Student: The target is a GFA family protein from an unclassified Mesorhizobium: MTGAERSGGCLCGNIRYRVTSQPRVHYCHCDMCRRATGSAFAVLGWVPSASLWWLKDKPFHRRSSPIAQRGFCRDCGSPITLAYDASPSEIALHVGTFDDPSDLTPHYNYGSGQRLGWICCGIDLPHHDTEERW

The starting nanobody is: QVQLQESGGGLVQAGGSLRLSCAASGSLYPIEAMGWYRQAPGKQREFVAISNDVSTLYAGSVKGRFTISRDNAKNTVYLQMNSLEPEDTAVYYCNVQEIYRMYWGQGTQVTVSA

Predicted starting complex, target first:
Amino acid sequence: MTGAERSGGCLCGNIRYRVTSQPRVHYCHCDMCRRATGSAFAVLGWVPSASLWWLKDKPFHRRSSPIAQRGFCRDCGSPITLAYDASPSEIALHVGTFDDPSDLTPHYNYGSGQRLGWICCGIDLPHHDTEERW
Amino acid sequence: QVQLQESGGGLVQAGGSLRLSCAASGSLYPIEAMGWYRQAPGKQREFVAISNDVSTLYAGSVKGRFTISRDNAKNTVYLQMNSLEPEDTAVYYCNVQEIYRMYWGQGTQVTVSA
Repeated sequence: MTGAERSGGCLCGNIRYRVTSQPRVHYCHCDMCRRATGSAFAVLGWVPSASLWWLKDKPFHRRSSPIAQRGFCRDCGSPITLAYDASPSEIALHVGTFDDPSDLTPHYNYGSGQRLGWICCGIDLPHHDTEERW
Repeated sequence: QVQLQESGGGLVQAGGSLRLSCAASGSLYPIEAMGWYRQAPGKQREFVAISNDVSTLYAGSVKGRFTISRDNAKNTVYLQMNSLEPEDTAVYYCNVQEIYRMYWGQGTQVTVSA
């Protein structure tokens, strides 16, 4: 069986990771993701935590809300991960940090109540909301 | 602060075997992964093998010859190195990861003579 092994990292190369499972991919429109990335929205790929391997440096993580932590590269600032306390068996990677994200197609929208109206991609996909708040 | 005690290196002829061990102590948080890296003279440190609670990952160059294992009660990771080749000559470093940080051992020399 062909493996779903994928690699990625931060802009400066100090963080390198490998995942050994197929990510579950979605758009995220929530205010937290916008601020964490500096983008109008994020694209996140969720994998089982045990399938994620840090092979060089590990991201610096910090609590971003009462329910979540976010990891990023201390050297270059690249946002890397999002983890929820209630779902410790899975972790999200920012899709833009994969070496080849070309087939990591989003399947649904998260945080849709906060979606910017001028974003046209993904509009017909299923909608879900977020509990992450300030 | 985590302290790492490495042992098991040495000189061996090609085709031989060695077993490395690394015991971790002083961690304030559960250890999530333990593994091994190596650095040959003039080269960058490279990944060899790593283990977490459910699985292992190997570099392609050692797959089938090296086996990683853990004794969680002792917070100790082992690397069984079989069919050693001169190209395996390097300083081998233990790597231990907990939720916030990685820790590195001082290194143990492995030398494989032709």

Tutor: Every structure and binding effect here is computed, not measured.

Student: Numbering each chain sequentially, what does Ser55→Leu/Ile99→Ala do to the binder?

Tutor: Predicted affinity falls. In CDR2, leucine keeps serine's contact with target Trp53 and adds target Ser51. In CDR3, alanine retains the backbone hydrogen bond to target Lys58. These contacts don't explain the drop.

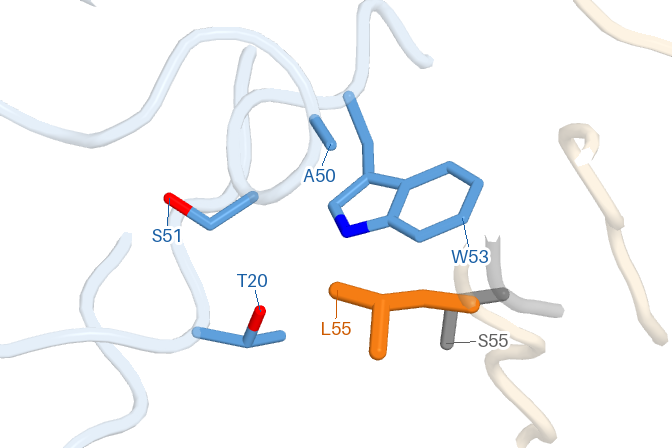
Ser55→Leu near target Ser51 and Trp53, with the old side chain gray, the new one orange and target residues blue. The close-ups each come from a single predicted structure, whose polar contacts are dashed; the description keeps to bonds found in a majority of the models.

Student: What about Tyr100→Arg/Met102→Arg in CDR3?

Tutor: The variant is predicted to bind far worse, and cannot be placed reliably. Tyr100 only grazes the target, but Met102 rests against its Lys56, Asp57 and Lys58. Two new positive charges near those lysines may be repelled.

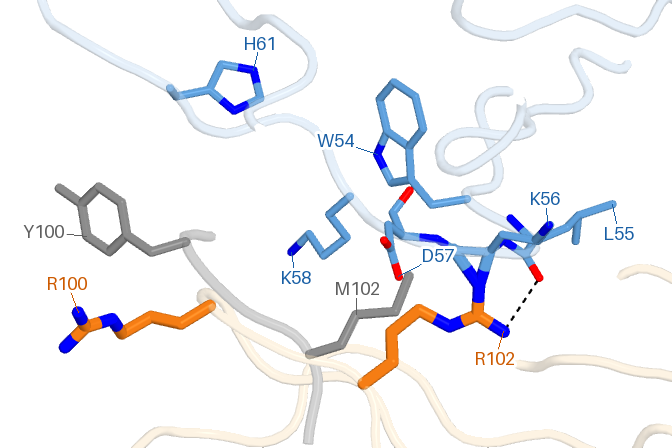
Tyr100→Arg/Met102→Arg with target Lys56, Asp57, Lys58 and His61.

Student: And Asn52→Val/Ser55→Tyr in CDR2?

Tutor: Predicted affinity is much lower, with no dependable binding geometry. Both original residues touch target Trp53, and Asn52 hydrogen-bonds to the backbone of target Ala50. Valine's side chain cannot make that bond, though tyrosine's bulk may also contribute.

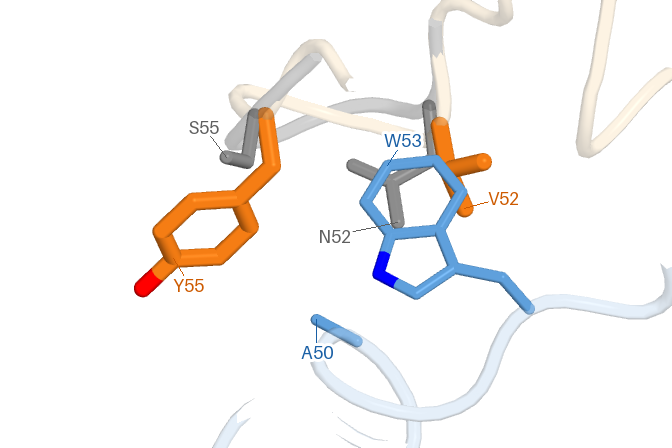
Asn52→Val/Ser55→Tyr laid onto the earlier pose, beside target Ala50 and Trp53.

Student: How does Ile50→Leu fare?

Tutor: Predicted affinity rises, and this becomes the working design. Both side chains at this CDR2 position lie against target Trp53. Leucine is similarly hydrophobic but branches farther from the backbone, which may fit the indole ring better.

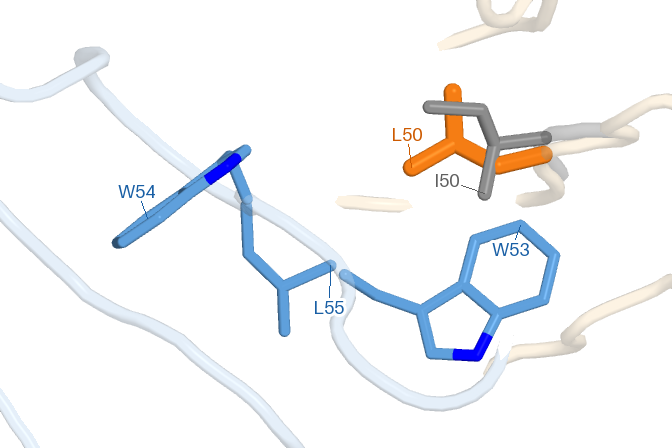
Ile50→Leu with target Trp53, Trp54 and Leu55.

Student: What happens with Thr56→Ser/Ile99→Pro?

Tutor: Predicted affinity increases, so both are kept. Position 56 in CDR2 skims target Trp53 either way. Proline preserves the backbone bond to target Lys58, while binder Met102 loses contact with target Asp57. Proline might stiffen CDR3 usefully, but neither substitution can be credited alone.

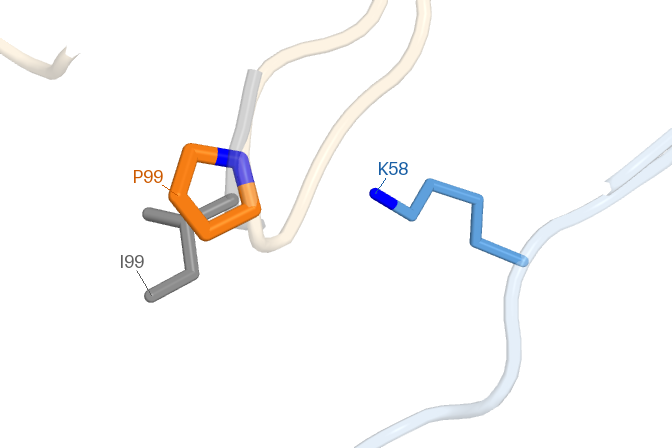
Ile99→Pro beside target Lys58.

Student: And Leu50→Tyr/Asn52→Leu?

Tutor: The pair is predicted to be very harmful, and no trustworthy complex emerges. Both original CDR2 residues sit against target Trp53. Tyrosine may crowd that ring, and leucine lacks the amide that bonds to target Ala50.

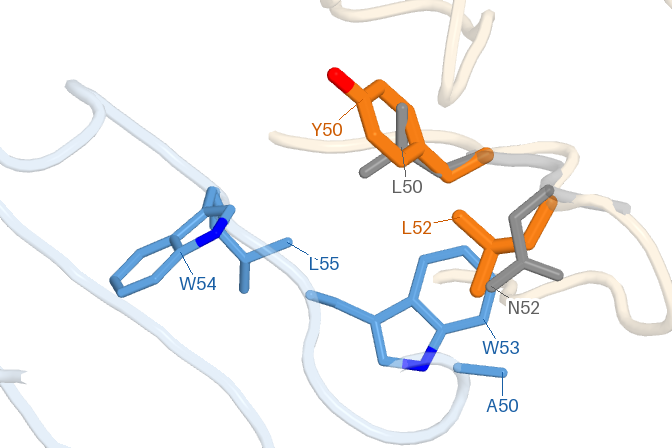
Leu50→Tyr/Asn52→Leu superimposed on the earlier pose, with target Ala50 and Trp53.

Student: What does Tyr29→Glu/Glu98→Asp/Tyr100→Ser do?

Tutor: It is predicted to bind better, and all three join the working design. Position 29 in CDR1 has no stable contact before or after, and Asp98 keeps the backbone bond to target Lys58. Tyr100 by now leans on target His61, whereas serine just brushes target Lys58. Binder Met102 regains target Asp57. Extra negative charge or a less bulky CDR3 might help, but the contacts don't settle it.

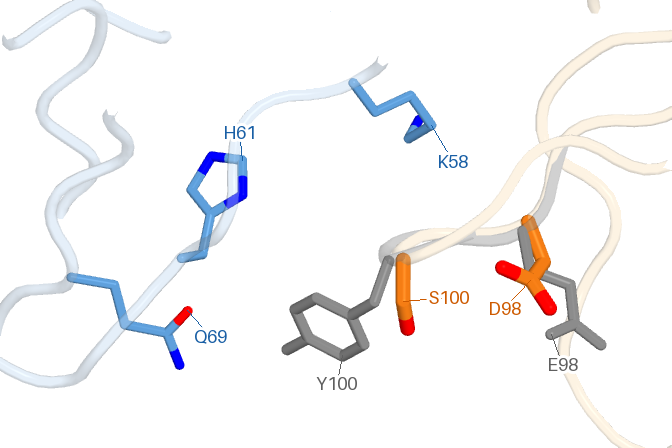
Glu98→Asp/Tyr100→Ser near target Lys58 and His61.

Student: How about Val54→Ala/Gln97→Glu/Ser100→Lys?

Tutor: Predicted affinity falls steeply. In CDR2, alanine nearly loses valine's contact with target Ala50. In CDR3, position 97 trades a hydrogen bond to the target's Trp54 backbone for packing and a salt bridge with its Lys58, which position 100 still hardly reaches. Binder Met102 also leaves target Lys56 and Asp57. The new charge pair apparently cannot offset the other changes.

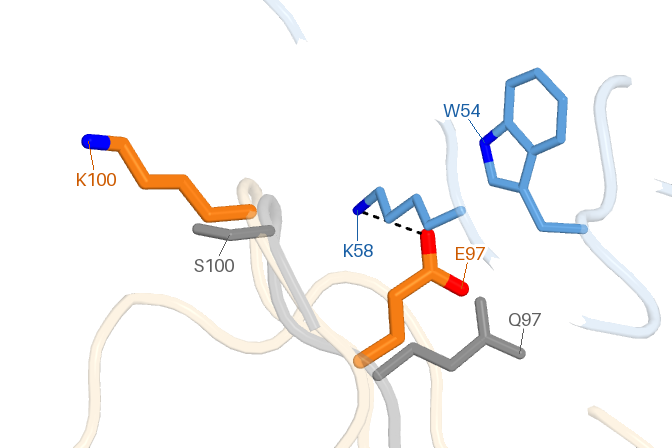
Gln97→Glu/Ser100→Lys with target Trp54 and Lys58.

Student: And Leu57→Gln/Ser100→Gly?

Tutor: Predicted affinity is lower. Leu57 in CDR2 lies against target Arg18 and Trp53; glutamine keeps the ring contact but hydrogen-bonds to the arginine instead. Binder Tyr37 gains a bond to the target's Trp54 backbone, and the binder's Tyr58 backbone gains one to target Arg18. Position 100 stays marginal. The added bonds may not repay lost hydrophobic packing, or glycine may loosen CDR3.

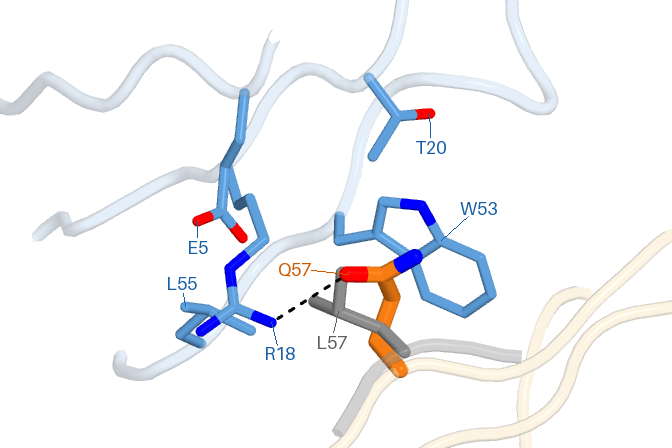
Leu57→Gln near target Arg18 and Trp53.

Student: What comes of Ser51→Phe/Asn52→Trp?

Tutor: Predicted affinity decreases sharply, leaving the binder's placement uncertain. Binder Ser51 only skims target Trp53, while Asn52 supplies the bond to target Ala50. Two large aromatics probably crowd this part of CDR2 and forfeit that bond.

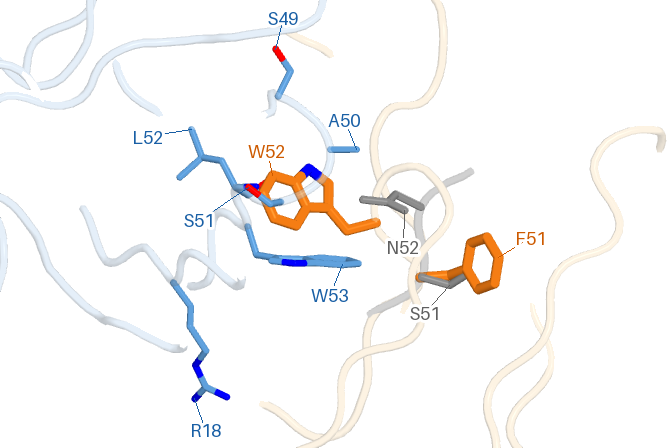
Ser51→Phe/Asn52→Trp overlaid on the earlier pose, with target Ala50 and Trp53.

Student: What about Leu50→Gln/Pro99→Asn?

Tutor: This variant is predicted to bind worse. Glutamine still meets target Trp53 and adds a hydrogen bond to the target's Trp54 backbone. Pro99 at this stage only grazes target Lys58, as does asparagine. Burying a polar amide may be costly, or proline's rigidity may be missed.

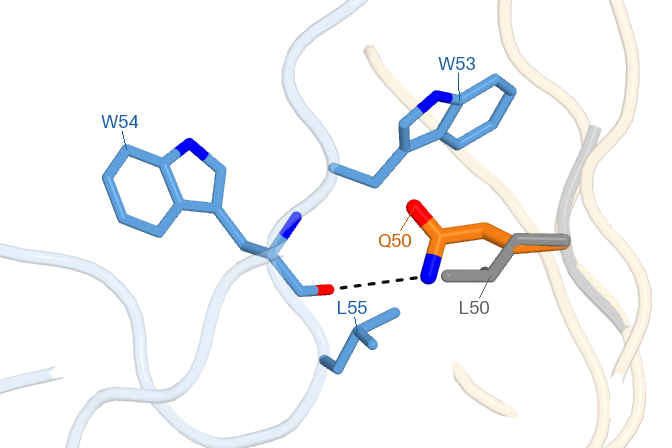
Leu50→Gln beside target Trp53 and Trp54.

Student: And Glu32→Pro/Ser56→Tyr?

Tutor: Predicted affinity decreases. Proline removes CDR1's salt bridge to target Lys58, and tyrosine, like serine, scarcely reaches target Trp53. Binder Val54 and Met102 also lose target Ala50 and Asp57, respectively. The missing salt bridge is a plausible cause, though it isn't isolated.

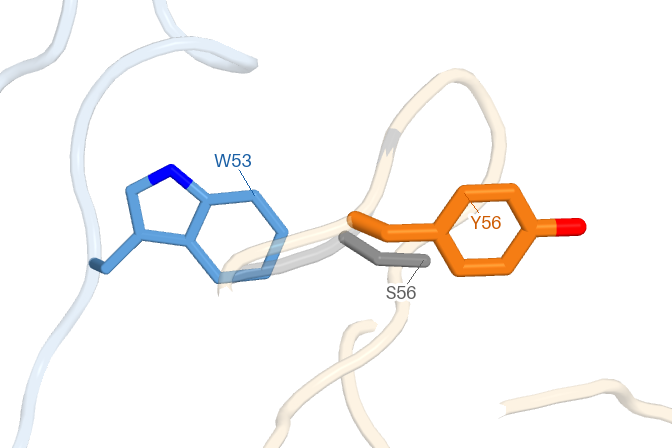
Ser56→Tyr near target Trp53.

Student: How does Asn52→Ser/Gln97→Ser/Met102→Gln do?

Tutor: Predicted affinity is far lower, without a credible docked arrangement. The two original amides bond to the target backbone at Ala50 and Trp54, and serines may be too short to substitute. Met102 lies along target Trp54 and Lys56 through Lys58, where polar glutamine may fit less well.

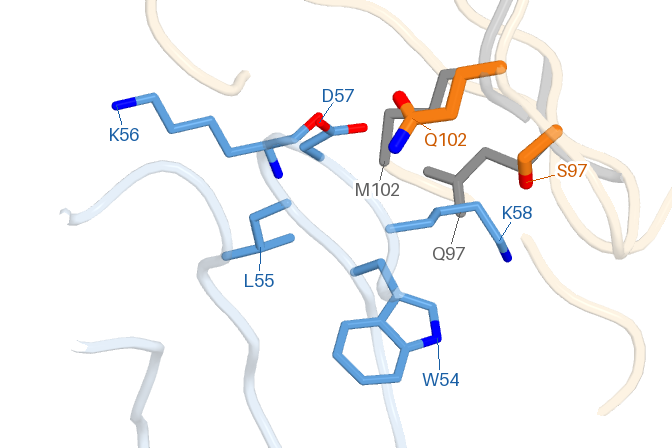
Gln97→Ser/Met102→Gln laid onto the earlier pose, with target Trp54 through Lys58.

Student: What does Ser56→Val do?

Tutor: It is predicted to be harmless but no help, so serine stays. Either residue makes only glancing contact with target Trp53, which suggests this position is peripheral.

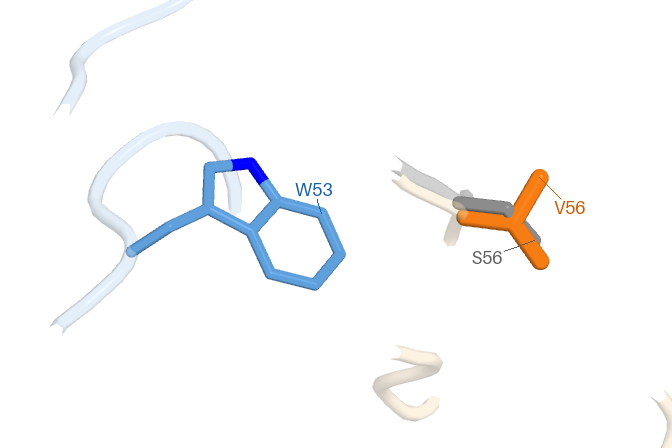
Ser56→Val beside target Trp53.

Student: And Leu57→Met/Tyr58→Ile in CDR2?

Tutor: Predicted affinity falls. Methionine keeps leucine's contacts with target Arg18 and Trp53 and also reaches target Leu55, while isoleucine loses tyrosine's faint touch on that arginine. The contacts give no clear explanation, though methionine's flexibility could carry a cost.

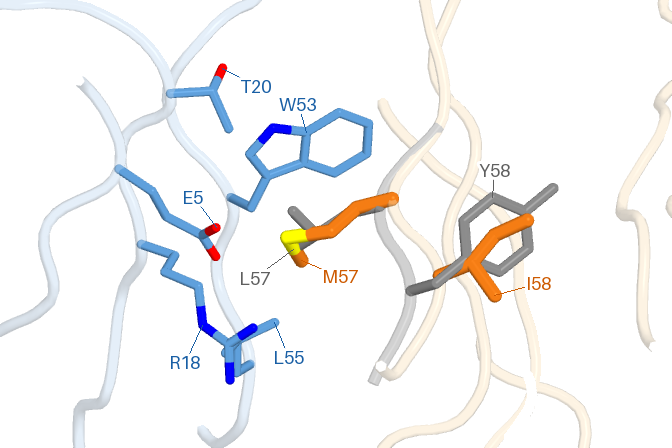
Leu57→Met/Tyr58→Ile with target Arg18, Trp53 and Leu55.

Student: What about Asn52→Ser alone?

Tutor: It is predicted to bind much worse. The binder shifts, and position 52 leaves target Ala50 and Trp53 to touch target Leu55 and bond to its backbone. Binder Tyr37, Val54 and Met102 lose their packing against target Leu55, Ala50 and Asp57, respectively. Asparagine's longer reach and amide seem to hold the interface in register.

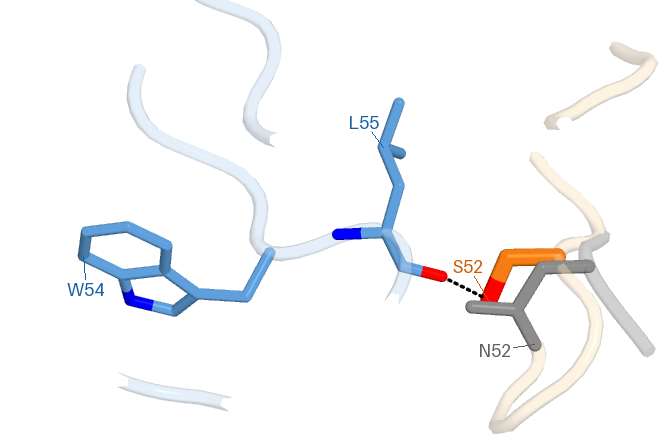
Asn52→Ser with the old binder laid onto the new pose, near target Trp54 and Leu55.

Student: And Ser51→Asn/Ser100→Thr?

Tutor: Predicted affinity is about the same, and the working design stands. Before and after, binder position 51 just brushes target Trp53, and position 100 target Lys58. Modest polar swaps seem tolerated at these edges.

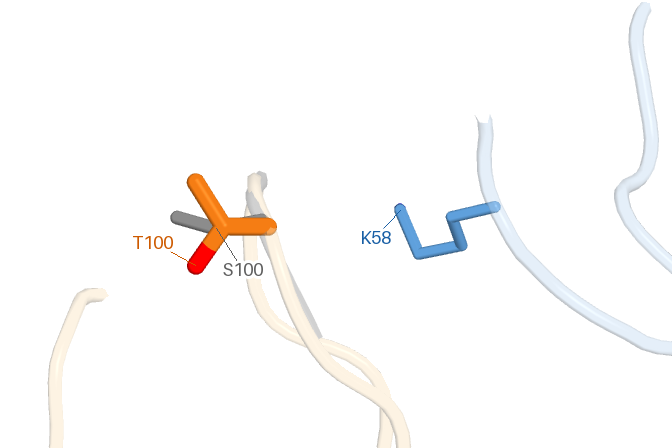
Ser100→Thr beside target Lys58.

Student: Which design is best overall?

Tutor: The one carrying Tyr29→Glu/Ile50→Leu/Thr56→Ser/Glu98→Asp/Ile99→Pro/Tyr100→Ser. It is predicted to bind far better than the start, with a confidently modelled interface: QVQLQESGGGLVQAGGSLRLSCAASGSLEPIEAMGWYRQAPGKQREFVALSNDVSSLYAGSVKGRFTISRDNAKNTVYLQMNSLEPEDTAVYYCNVQDPSRMYWGQGTQVTVSA

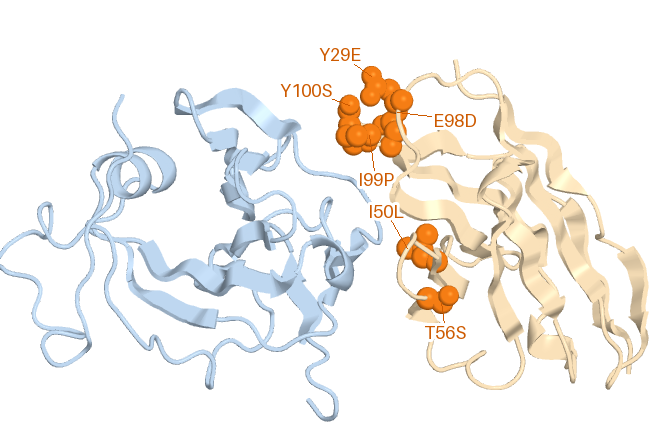
The final complex, with the target pale blue, the binder pale orange and side chains that differ from the start as orange spheres.

Student: So what does this target want from a binder?

Tutor: The predictions favor hydrophobic packing around its Trp53 and Leu55, held in place by hydrogen bonds to its backbone. The clearest binder preferences are asparagine at 52, bonding to target Ala50, and leucine at 50, against target Trp53. Binder Val54 and Leu57 extend that patch, while framework Tyr37 and Phe47, never varied, cover target Leu55.

On the less direct evidence of combined substitutions, they also favor keeping the binder's Gln97 amide for the target's Trp54 backbone, acidic Glu32 for its Lys58, and nonpolar Met102 along the neighboring loop. Binder Asp98 holds that same lysine through its backbone.

They argue against replacing Asn52, crowding binder positions 50 to 52 with aromatics, or adding positive charge to CDR3 near the target's lysines. An extra hydrogen bond or salt bridge is no assurance of higher predicted affinity, especially when existing packing is given up.